# Mutating an antibody Fv against a thioredoxin fold protein

An arginine on a helix of the target, a thioredoxin fold domain-containing protein, lay between the two chains of the starting antibody, paired with glutamates from VL and touched by CDR-H3 of VH. All structures and changes in binding described here were computed, and none was measured.

Target: MKVLCPDCKVINNVDPERTGARCGKCKTPLVPEAPGYPMEISDAQFGQAVLKSQVPVLLDLWGQSCPPCRQLAPVLKELAKVYSGRLKVAKLNVEQQPQAAERFGIRGIPTLILFKDGKELARTAGFQPLNRLEVFVRAAL

Starting design: VH: EVQLQQSGPELVQPGASVKISCKTSGYTKTNFGAHWVKQSHGKSLEWIGGIFLLFGKISYKQSFKDKATLTVDKSSSTAYMELNSLTSEDSAVYYCATNLGKYWGQGTLVTVSA VL: DILLTQSPAILSVSPGERVSFSCRASQSVGDWLHWFQQRINGSPRLLIEYADFLESGIPSRFSGSGSGTDFTLTINSVESEDIADYYCQQGITRGSTFGSGTKLEIK

Folding the sequences together gives this model.
């Protein structure tokens, strides 16, 4: 996947499944738009990462003290790998980053929200197996 | 569509207390909290405090800690704000808001008469 | 606490003019700044979130820009229905602060 360095403007080839990629010239961190792994985001990053995303976003609102959230994590890793380049899988820990939870009025965790062009298309709650998530995200692809 | 309906205007005497309600309807997608905002006549908006029920947290602006008490009745989806020891400086319109200001109540006028 | 300073306090413009509202934060808020409109006797209305994302149902003549400490709300061609007070709000802290506001008047 080709990624433009935001600092030096050099185009880099980045493995979309590799975390921690950096520009070959200036060492600036490079994150693909739709990487092959779930992206952890903060409330401060929400606008840029979710609302202004160039690809559809599946947002996982989760917490550390939530067993179904931890059970969902490997499913989301696989989903991000399968849909690399087409779907951004983002995770936001609401125990540390509570603003999005308030904004979208979630009643519990995990909650998954599907976004396209900054608009919520659908949401679902609780653990979901991969095949159900593939159906769920189809509306945005 | 989420709708917030606040209780009606209040005319009260100095030293009294008033309790304002904010009932949420229309969606069941509201977060488990509400925020309250004061606006004195011709003045800016001032955040009073909020209840964040998902994690059981209540936060107040420092200047309102001894003035306001926030509660929620989950069974009726109604948030409450009680203002105590009222003075003329408490005369204002009070708003409730949910979803970080995406939805607002119509406002409740509180007038503290001399 | 993060202080939001809006300037000017009053903007007086003619219909059809372009107008810009300034909001400055005392420390960086990234893009975590929102804009609200409040018409006379109305409740606040969310216009723009995260500096430049226009809310659904808001006319396209409204736009936002900025990041860090300096933010701008722009109305490209002012209409009479835009007579209102405009407030910025930061989302970094839970004690969310509003700016002092800017009143828009039509000449």
């Amino acid at each position: 996947m080709k990624v433009l360095c935001p600092d030096c403007k050099v185009i880099n080839n980045v493995d979309p499944e590799r975390t921690g990629a950096r520009c070959g010239k200036c060492k600036t961190p490079l994150v693909p738009e739709a990487p092959g792994y779930p992206m952890e985001i903060s409330d401060a990053q929400f606008g840029q990462a979710v609302l202004k995303s160039q690809v559809p976003v599946l947002l996982d609102l989760w917490g550390q003290s939530c067993p179904p959230c931890r059970q969902l994590a490997p499913v989301l890793k696989e989903l991000a790998k399968v849909y690399s380049g087409r779907l951004k899988v983002a995770k936001l820990n609401v125990e540390q980053q509570p603003q999005a939870a308030e904004r979208f009025g979630i009643r519990g965790i995990p909650t998954l929200i599907l976004f396209k062009d900054g608009k919520e298309l659908a949401r679902t709650a609780g653990f979901q197996p991969l095949n159900r998530l593939e159906v769920f995200v189809r509306a945005a692809l | 569509e989420v709708q917030l309906q606040q209780s009606g205007p209040e005319l009260v005497q100095p030293g009294a207390s008033v309790k304002i309600s904010c009932k949420t309807s229309g969606y069941t997608k509201t977060n488990f909290g509400a925020h309250w905002v004061k606006q004195s006549h011709g003045k800016s908006l001032e955040w009073i405090g909020g209840i964040f029920l998902l994690f059981g947290k209540i936060s107040y602006k420092q200047s309102f800690k001894d003035k306001a008490t926030l509660t929620v009745d989950k069974s009726s989806s109604t948030a409450y704000m009680e203002l105590n020891s009222l003075t003329s400086e408490d005369s204002a319109v009070y708003y409730c808001a949910t979803n970080l200001g995406k939805y607002w109540g119509q406002g409740t006028l509180v007038t503290v008469s001399a | 606490d993060i202080l939001l300073t809006q300037s000017p306090a009053i903007l007086s413009v003619s219909p059809g003019e372009r107008v810009s509202f300034s909001c400055r934060a005392s420390q960086s808020v990234g893009d975590w700044l929102h804009w609200f409109q409040q018409r006379i006797n109305g409740s606040p209305r969310l216009l723009i979130e995260y500096a430049d994302f226009l809310e659904s149902g808001i006319p396209s003549r409204f736009s936002g820009s900025g990041s860090g400490t300096d933010f701008t709300l722009t109305i490209n061609s002012v209409e009479s229905e835009d007579i209102a007070d405009y407030y910025c709000q930061q989302g970094i802290t839970r004690g969310s602060t509003f700016g002092s506001g800017t009143k828009l008047e039509i000449k």

Numbering runs sequentially along each chain. Antibody residues are marked VH or VL, and all others belong to the target. Each step was made on the running best and compared with it.

## VH Asn31 to Pro

VH Asn31, in CDR-H1, rested against the target's Gly105. Proline was predicted to be harmless. It made no lasting contact, suggesting that the original one mattered little. The starting design remained the running best.

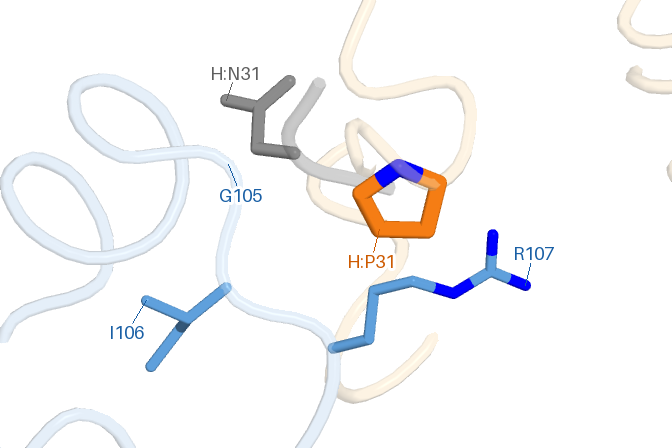
VH Asn31 to Pro near target Gly105, Ile106 and Arg107, with the old side chain gray, the new one orange and the target blue. Only one of the repeated predictions is pictured each time, with dashes for its possible hydrogen bonds; the text counts only contacts that most of the models share.

## VH Phe32 to Pro and VL Gly91 to Arg

VH Phe32 had no stable contact with the target, while VL Gly91, in CDR-L3, grazed Gln99. The pair brought a large predicted loss and was dropped. No reliable pose emerged. Proline may have distorted CDR-H1, or arginine may have crowded a place occupied by glycine.

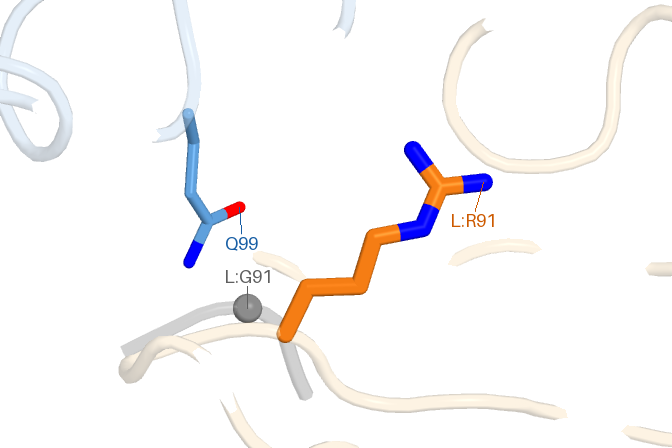
VL Gly91 to Arg beside target Gln99.

## VH Leu54 to Trp and VH Leu100 to His

VH Leu54, in CDR-H2, lay against the target loop at Ile106, Arg107 and Gly108. VH Leu100, in CDR-H3, covered the helix at Gln99, Glu102 and Arg103. Replacing both was predicted to be very damaging, so the leucines stayed. The complex could not be modelled with confidence. Rigid rings may have fitted these surfaces poorly, though neither mutation could be blamed individually.

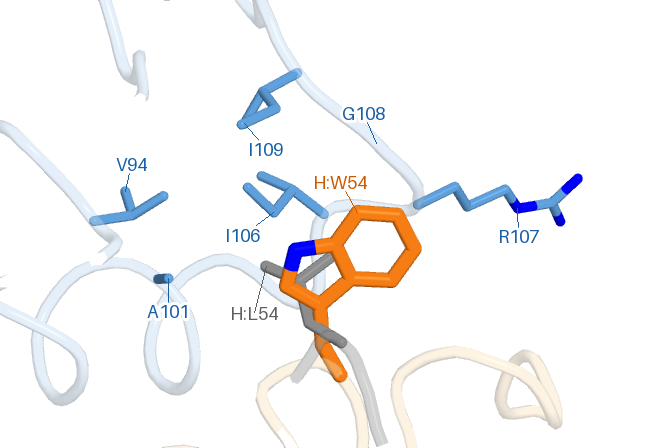
VH Leu54 to Trp among target Val94, Ala101 and Ile106 through Ile109.

## VH Leu54 to Pro

The same loop-facing VH Leu54 was next changed alone. Proline was predicted to be harmful and was not kept. It touched Val94 instead of Ile106, Arg107 and Gly108. VH His35 also lost its hydrogen bond to Glu102, although VH Asn99 gained one through its backbone. Proline, short and without a backbone NH, probably could not engage the loop as leucine had.

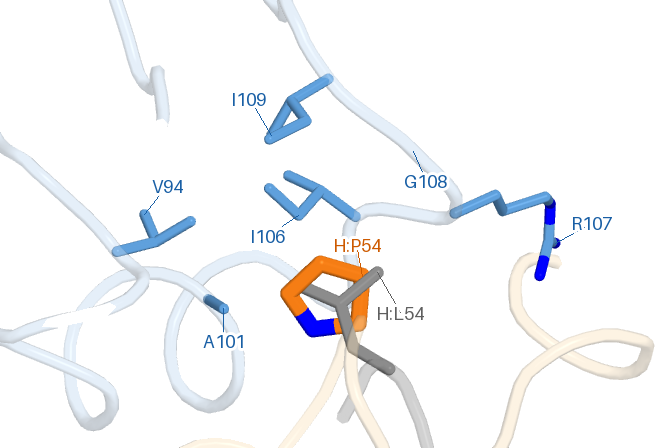
VH Leu54 to Pro with target Val94, Ala101 and Ile106 through Ile109.

## VL Asp31 to Glu and VL Arg94 to Leu

VL Asp31, in CDR-L1, formed a salt bridge with Lys52, and VL Arg94, in CDR-L3, had no persistent contact. A large loss was predicted, and both mutations were discarded. Without a dependable pose, the cause stayed unclear. Glutamate preserved the charge, but its extra length may have misplaced it.

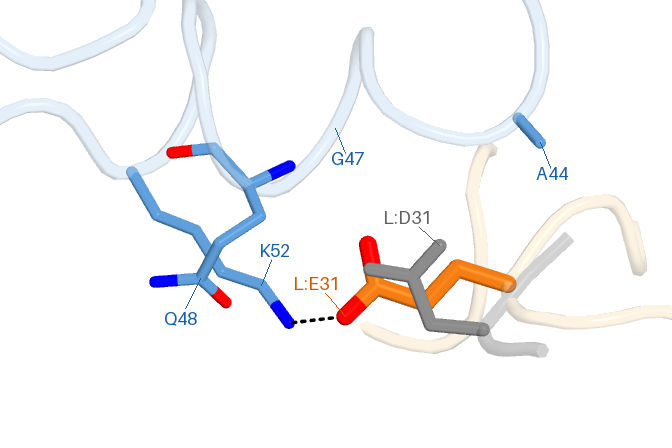
VL Asp31 to Glu near target Ala44, Gly47, Gln48 and Lys52.

## VH Thr30 to Ser

VH Thr30 only brushed Gly105 and Arg107. Serine was predicted to be tolerated, without displacing the running best. It made the same faint contacts, so threonine's methyl group apparently contributed little.

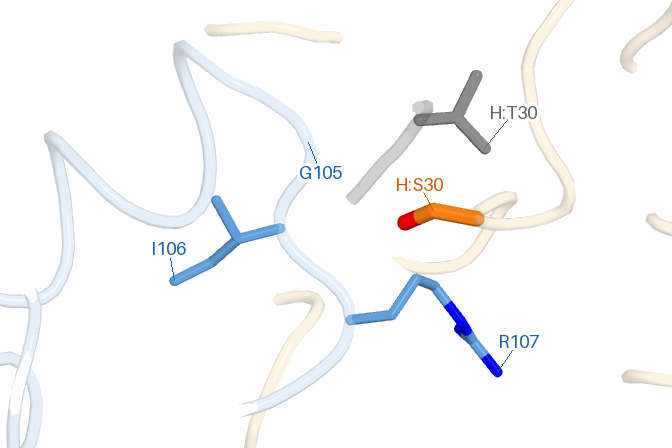
VH Thr30 to Ser beside target Gly105, Ile106 and Arg107.

## VL Tyr50 to Arg and VL Gly91 to Asp

VL Tyr50, in CDR-L2, packed against Phe46, Gly47 and Leu51, and its backbone hydrogen-bonded to Lys52. VL Gly91 sat lightly against Gln99. Together the mutations were predicted to be severely harmful and were set aside. The pose was uncertain. Arginine would have put positive charge on a hydrophobic patch near Lys52, but aspartate could equally have disturbed CDR-L3.

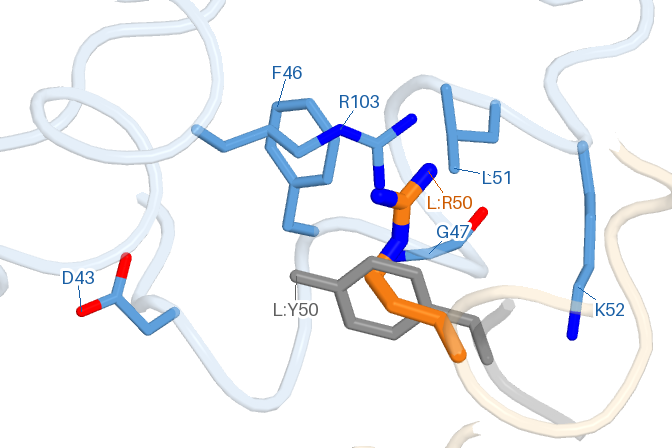
VL Tyr50 to Arg, laid onto the earlier pose, with target Phe46, Gly47, Leu51, Lys52 and Arg103.

## VH Thr30 to Phe and VL Trp32 to Ile

VH Thr30 had its slight contacts with Gly105 and Arg107, whereas VL Trp32 spanned Asp43, Ala44 and Gln99. The predicted loss was large, and neither mutation went forward. No trustworthy pose was obtained. Isoleucine probably could not bridge two target helices as the broad indole had, though the bulky phenylalanine may also have contributed.

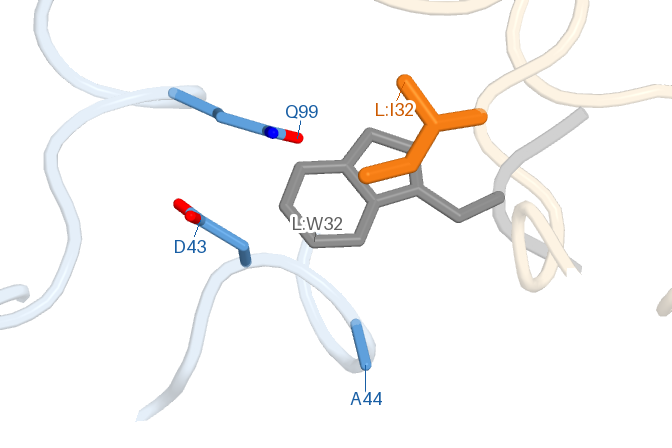
VL Trp32 to Ile facing target Asp43, Ala44 and Gln99.

## VL Phe53 to Leu

VL Phe53, in CDR-L2, touched Leu51 and Gly118. Leucine was predicted to be helpful, and this design became the running best. It kept Leu51 and exchanged Gly118 for Lys52, while VH Asn99 gained a hydrogen bond to the Glu102 backbone. The smaller, branched side chain likely sat better against Leu51 and the aliphatic stem of Lys52.

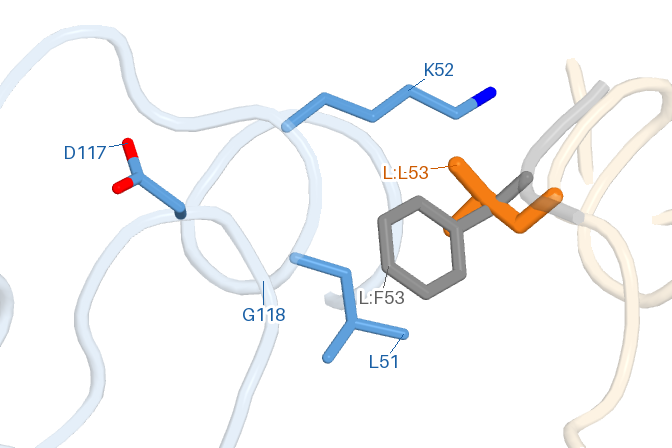
VL Phe53 to Leu near target Leu51, Lys52, Asp117 and Gly118.

## VH Phe52 to Leu and VH Leu100 to Phe

In the running best, VH Phe52 rested on Pro98, and VH Leu100 on Gln99, Glu102 and Arg103. The exchange was predicted to be damaging and was rejected. VH Leu52 still reached Pro98, but VH Phe100 lacked the Glu102 contact, and VH Asn99 lost its hydrogen bonds to the backbones of Glu102 and Arg103. The ring may have shifted CDR-H3 off the helix, although its effect was not isolated.

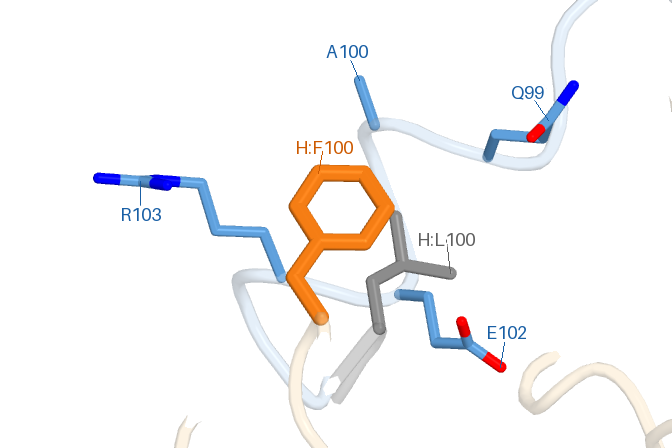
VH Leu100 to Phe against target Gln99, Ala100, Glu102 and Arg103.

## VH Phe32 to Gly and VL Ile92 to Leu

VH Phe32 still made no regular contact, and VL Ile92, in CDR-L3, just reached Gln99. This pair gave a predicted gain and entered the running best. VH Gly32 grazed Arg107, VL Leu92 packed against Ala44, and the VL Gly91 backbone hydrogen-bonded to Gln99. The bond from VH Asn99 to the Glu102 backbone disappeared. Leucine's different branching may have seated CDR-L3 better, or glycine may have relaxed CDR-H1.

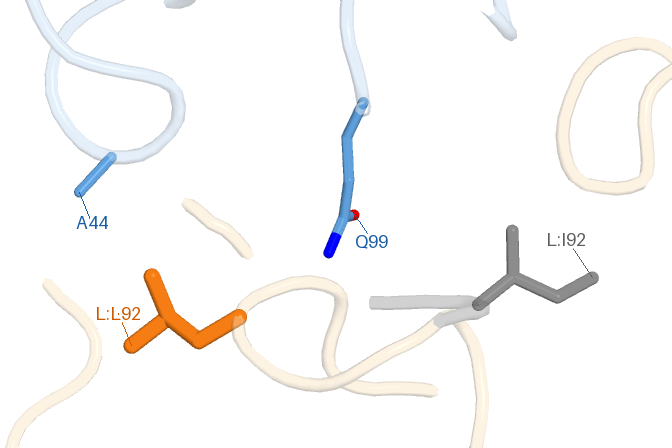
VL Ile92 to Leu with target Ala44 and Gln99, the old binder laid onto the new pose.

## VL Gly91 to Tyr

VL Gly91 now held Gln99 through a backbone hydrogen bond. Tyrosine produced a predicted loss, so glycine stayed. The bond survived, and contacts even appeared from VH Leu53 to Glu102 and Gly105 and from VH Leu54 to Ile106, so the contacts did not explain the result. Since the arginine and aspartate variants had also fared badly, this position may have needed glycine's small size or flexibility.

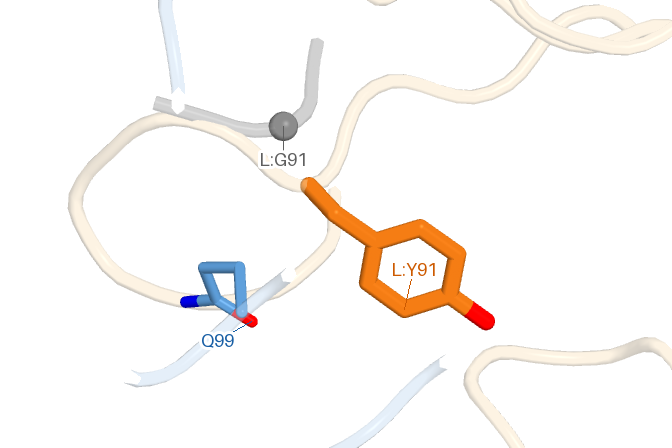
VL Gly91 to Tyr beside target Gln99.

## VH Leu100 to Met

VH Leu100 continued to cover Gln99, Glu102 and Arg103. With methionine, predicted binding was essentially unchanged, and the running best stood. The same contacts remained, and VL Glu49 gained packing against Arg103. A flexible, nonpolar chain seemed able to follow the helix surface, which the histidine and phenylalanine rings may not have managed.

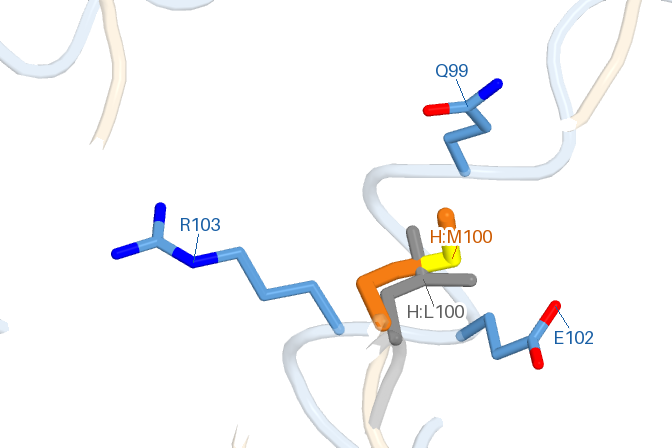
VH Leu100 to Met against target Gln99, Glu102 and Arg103.

## VH Thr30 to Asn, VL Gly30 to Ser and VL Arg94 to Pro

By this point the VH Thr30 backbone hydrogen-bonded to Arg107. VL Gly30 had no consistent contact, and VL Arg94 skimmed Gln99. The combination was predicted to be advantageous and became the running best.

VH Asn30 made no lasting contact, but VL Ser30 touched Ala44 and hydrogen-bonded to its backbone, and VL Pro94 packed against Gln99. Backbone hydrogen bonds formed from VH Leu53 to Glu102 and from VH Leu100 to Arg103, and VH Leu54 reached Ile109. VH Lys102 no longer lay near the like-charged Arg103. Meanwhile, VL Asp31 lost a hydrogen bond to Gln48, and VL Trp32 left Ala44. Serine's hydroxyl and a stiffer CDR-L3 were plausible contributors, but no mutation was tested alone.

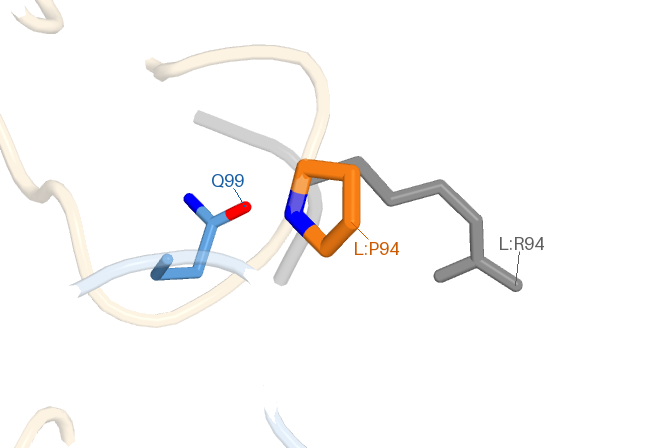
VL Arg94 to Pro beside target Gln99.

## The best design

The overall best carried VH Thr30 to Asn, VH Phe32 to Gly, VL Gly30 to Ser, VL Phe53 to Leu, VL Ile92 to Leu and VL Arg94 to Pro. It showed a large predicted gain over the start, with a confidently modelled interface.

Sequence: VH: EVQLQQSGPELVQPGASVKISCKTSGYTKNNGGAHWVKQSHGKSLEWIGGIFLLFGKISYKQSFKDKATLTVDKSSSTAYMELNSLTSEDSAVYYCATNLGKYWGQGTLVTVSA VL: DILLTQSPAILSVSPGERVSFSCRASQSVSDWLHWFQQRINGSPRLLIEYADLLESGIPSRFSGSGSGTDFTLTINSVESEDIADYYCQQGLTPGSTFGSGTKLEIK

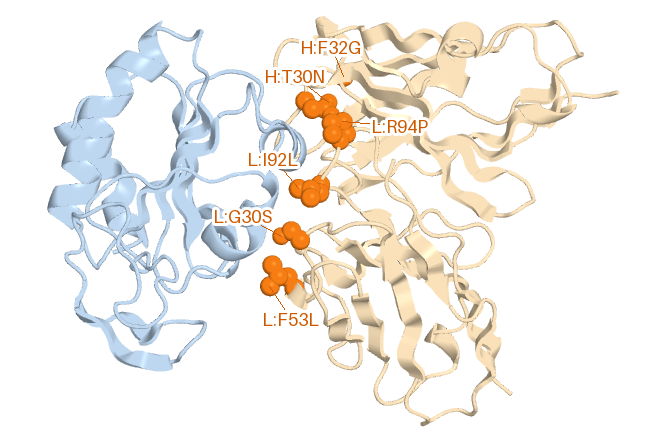
The whole complex, with the target pale blue, the antibody pale orange and side chains that differ from the start as orange spheres.

## What the target wanted

Around Gln99, Glu102 and Arg103, the predictions favored leucine or methionine at VH 100, with polar partners nearby: VH His35 for Glu102, and VH Asn99, VL His34 and VL Glu49 for Arg103. The loop from Ile106 to Ile109 was best served by VH Leu54.

At Phe46, Leu51 and Lys52, the favored design combined aromatic VL Tyr50 and aliphatic VL Leu53 with acidic VL Asp31 and VL Asp52. VL Trp32 bridged the helices, VL Ser30 and VL Leu92 met Ala44, and VL Gly91 and VL Pro94 lay against Gln99.

The clearest things to avoid were proline at VH 54 and tyrosine at VL 91, each predicted to be harmful alone. Rings at VH 100, charges at VL 91, and replacements of VL Asp31, VL Trp32 or VL Tyr50 were disfavored only in combinations, so those warnings were less certain.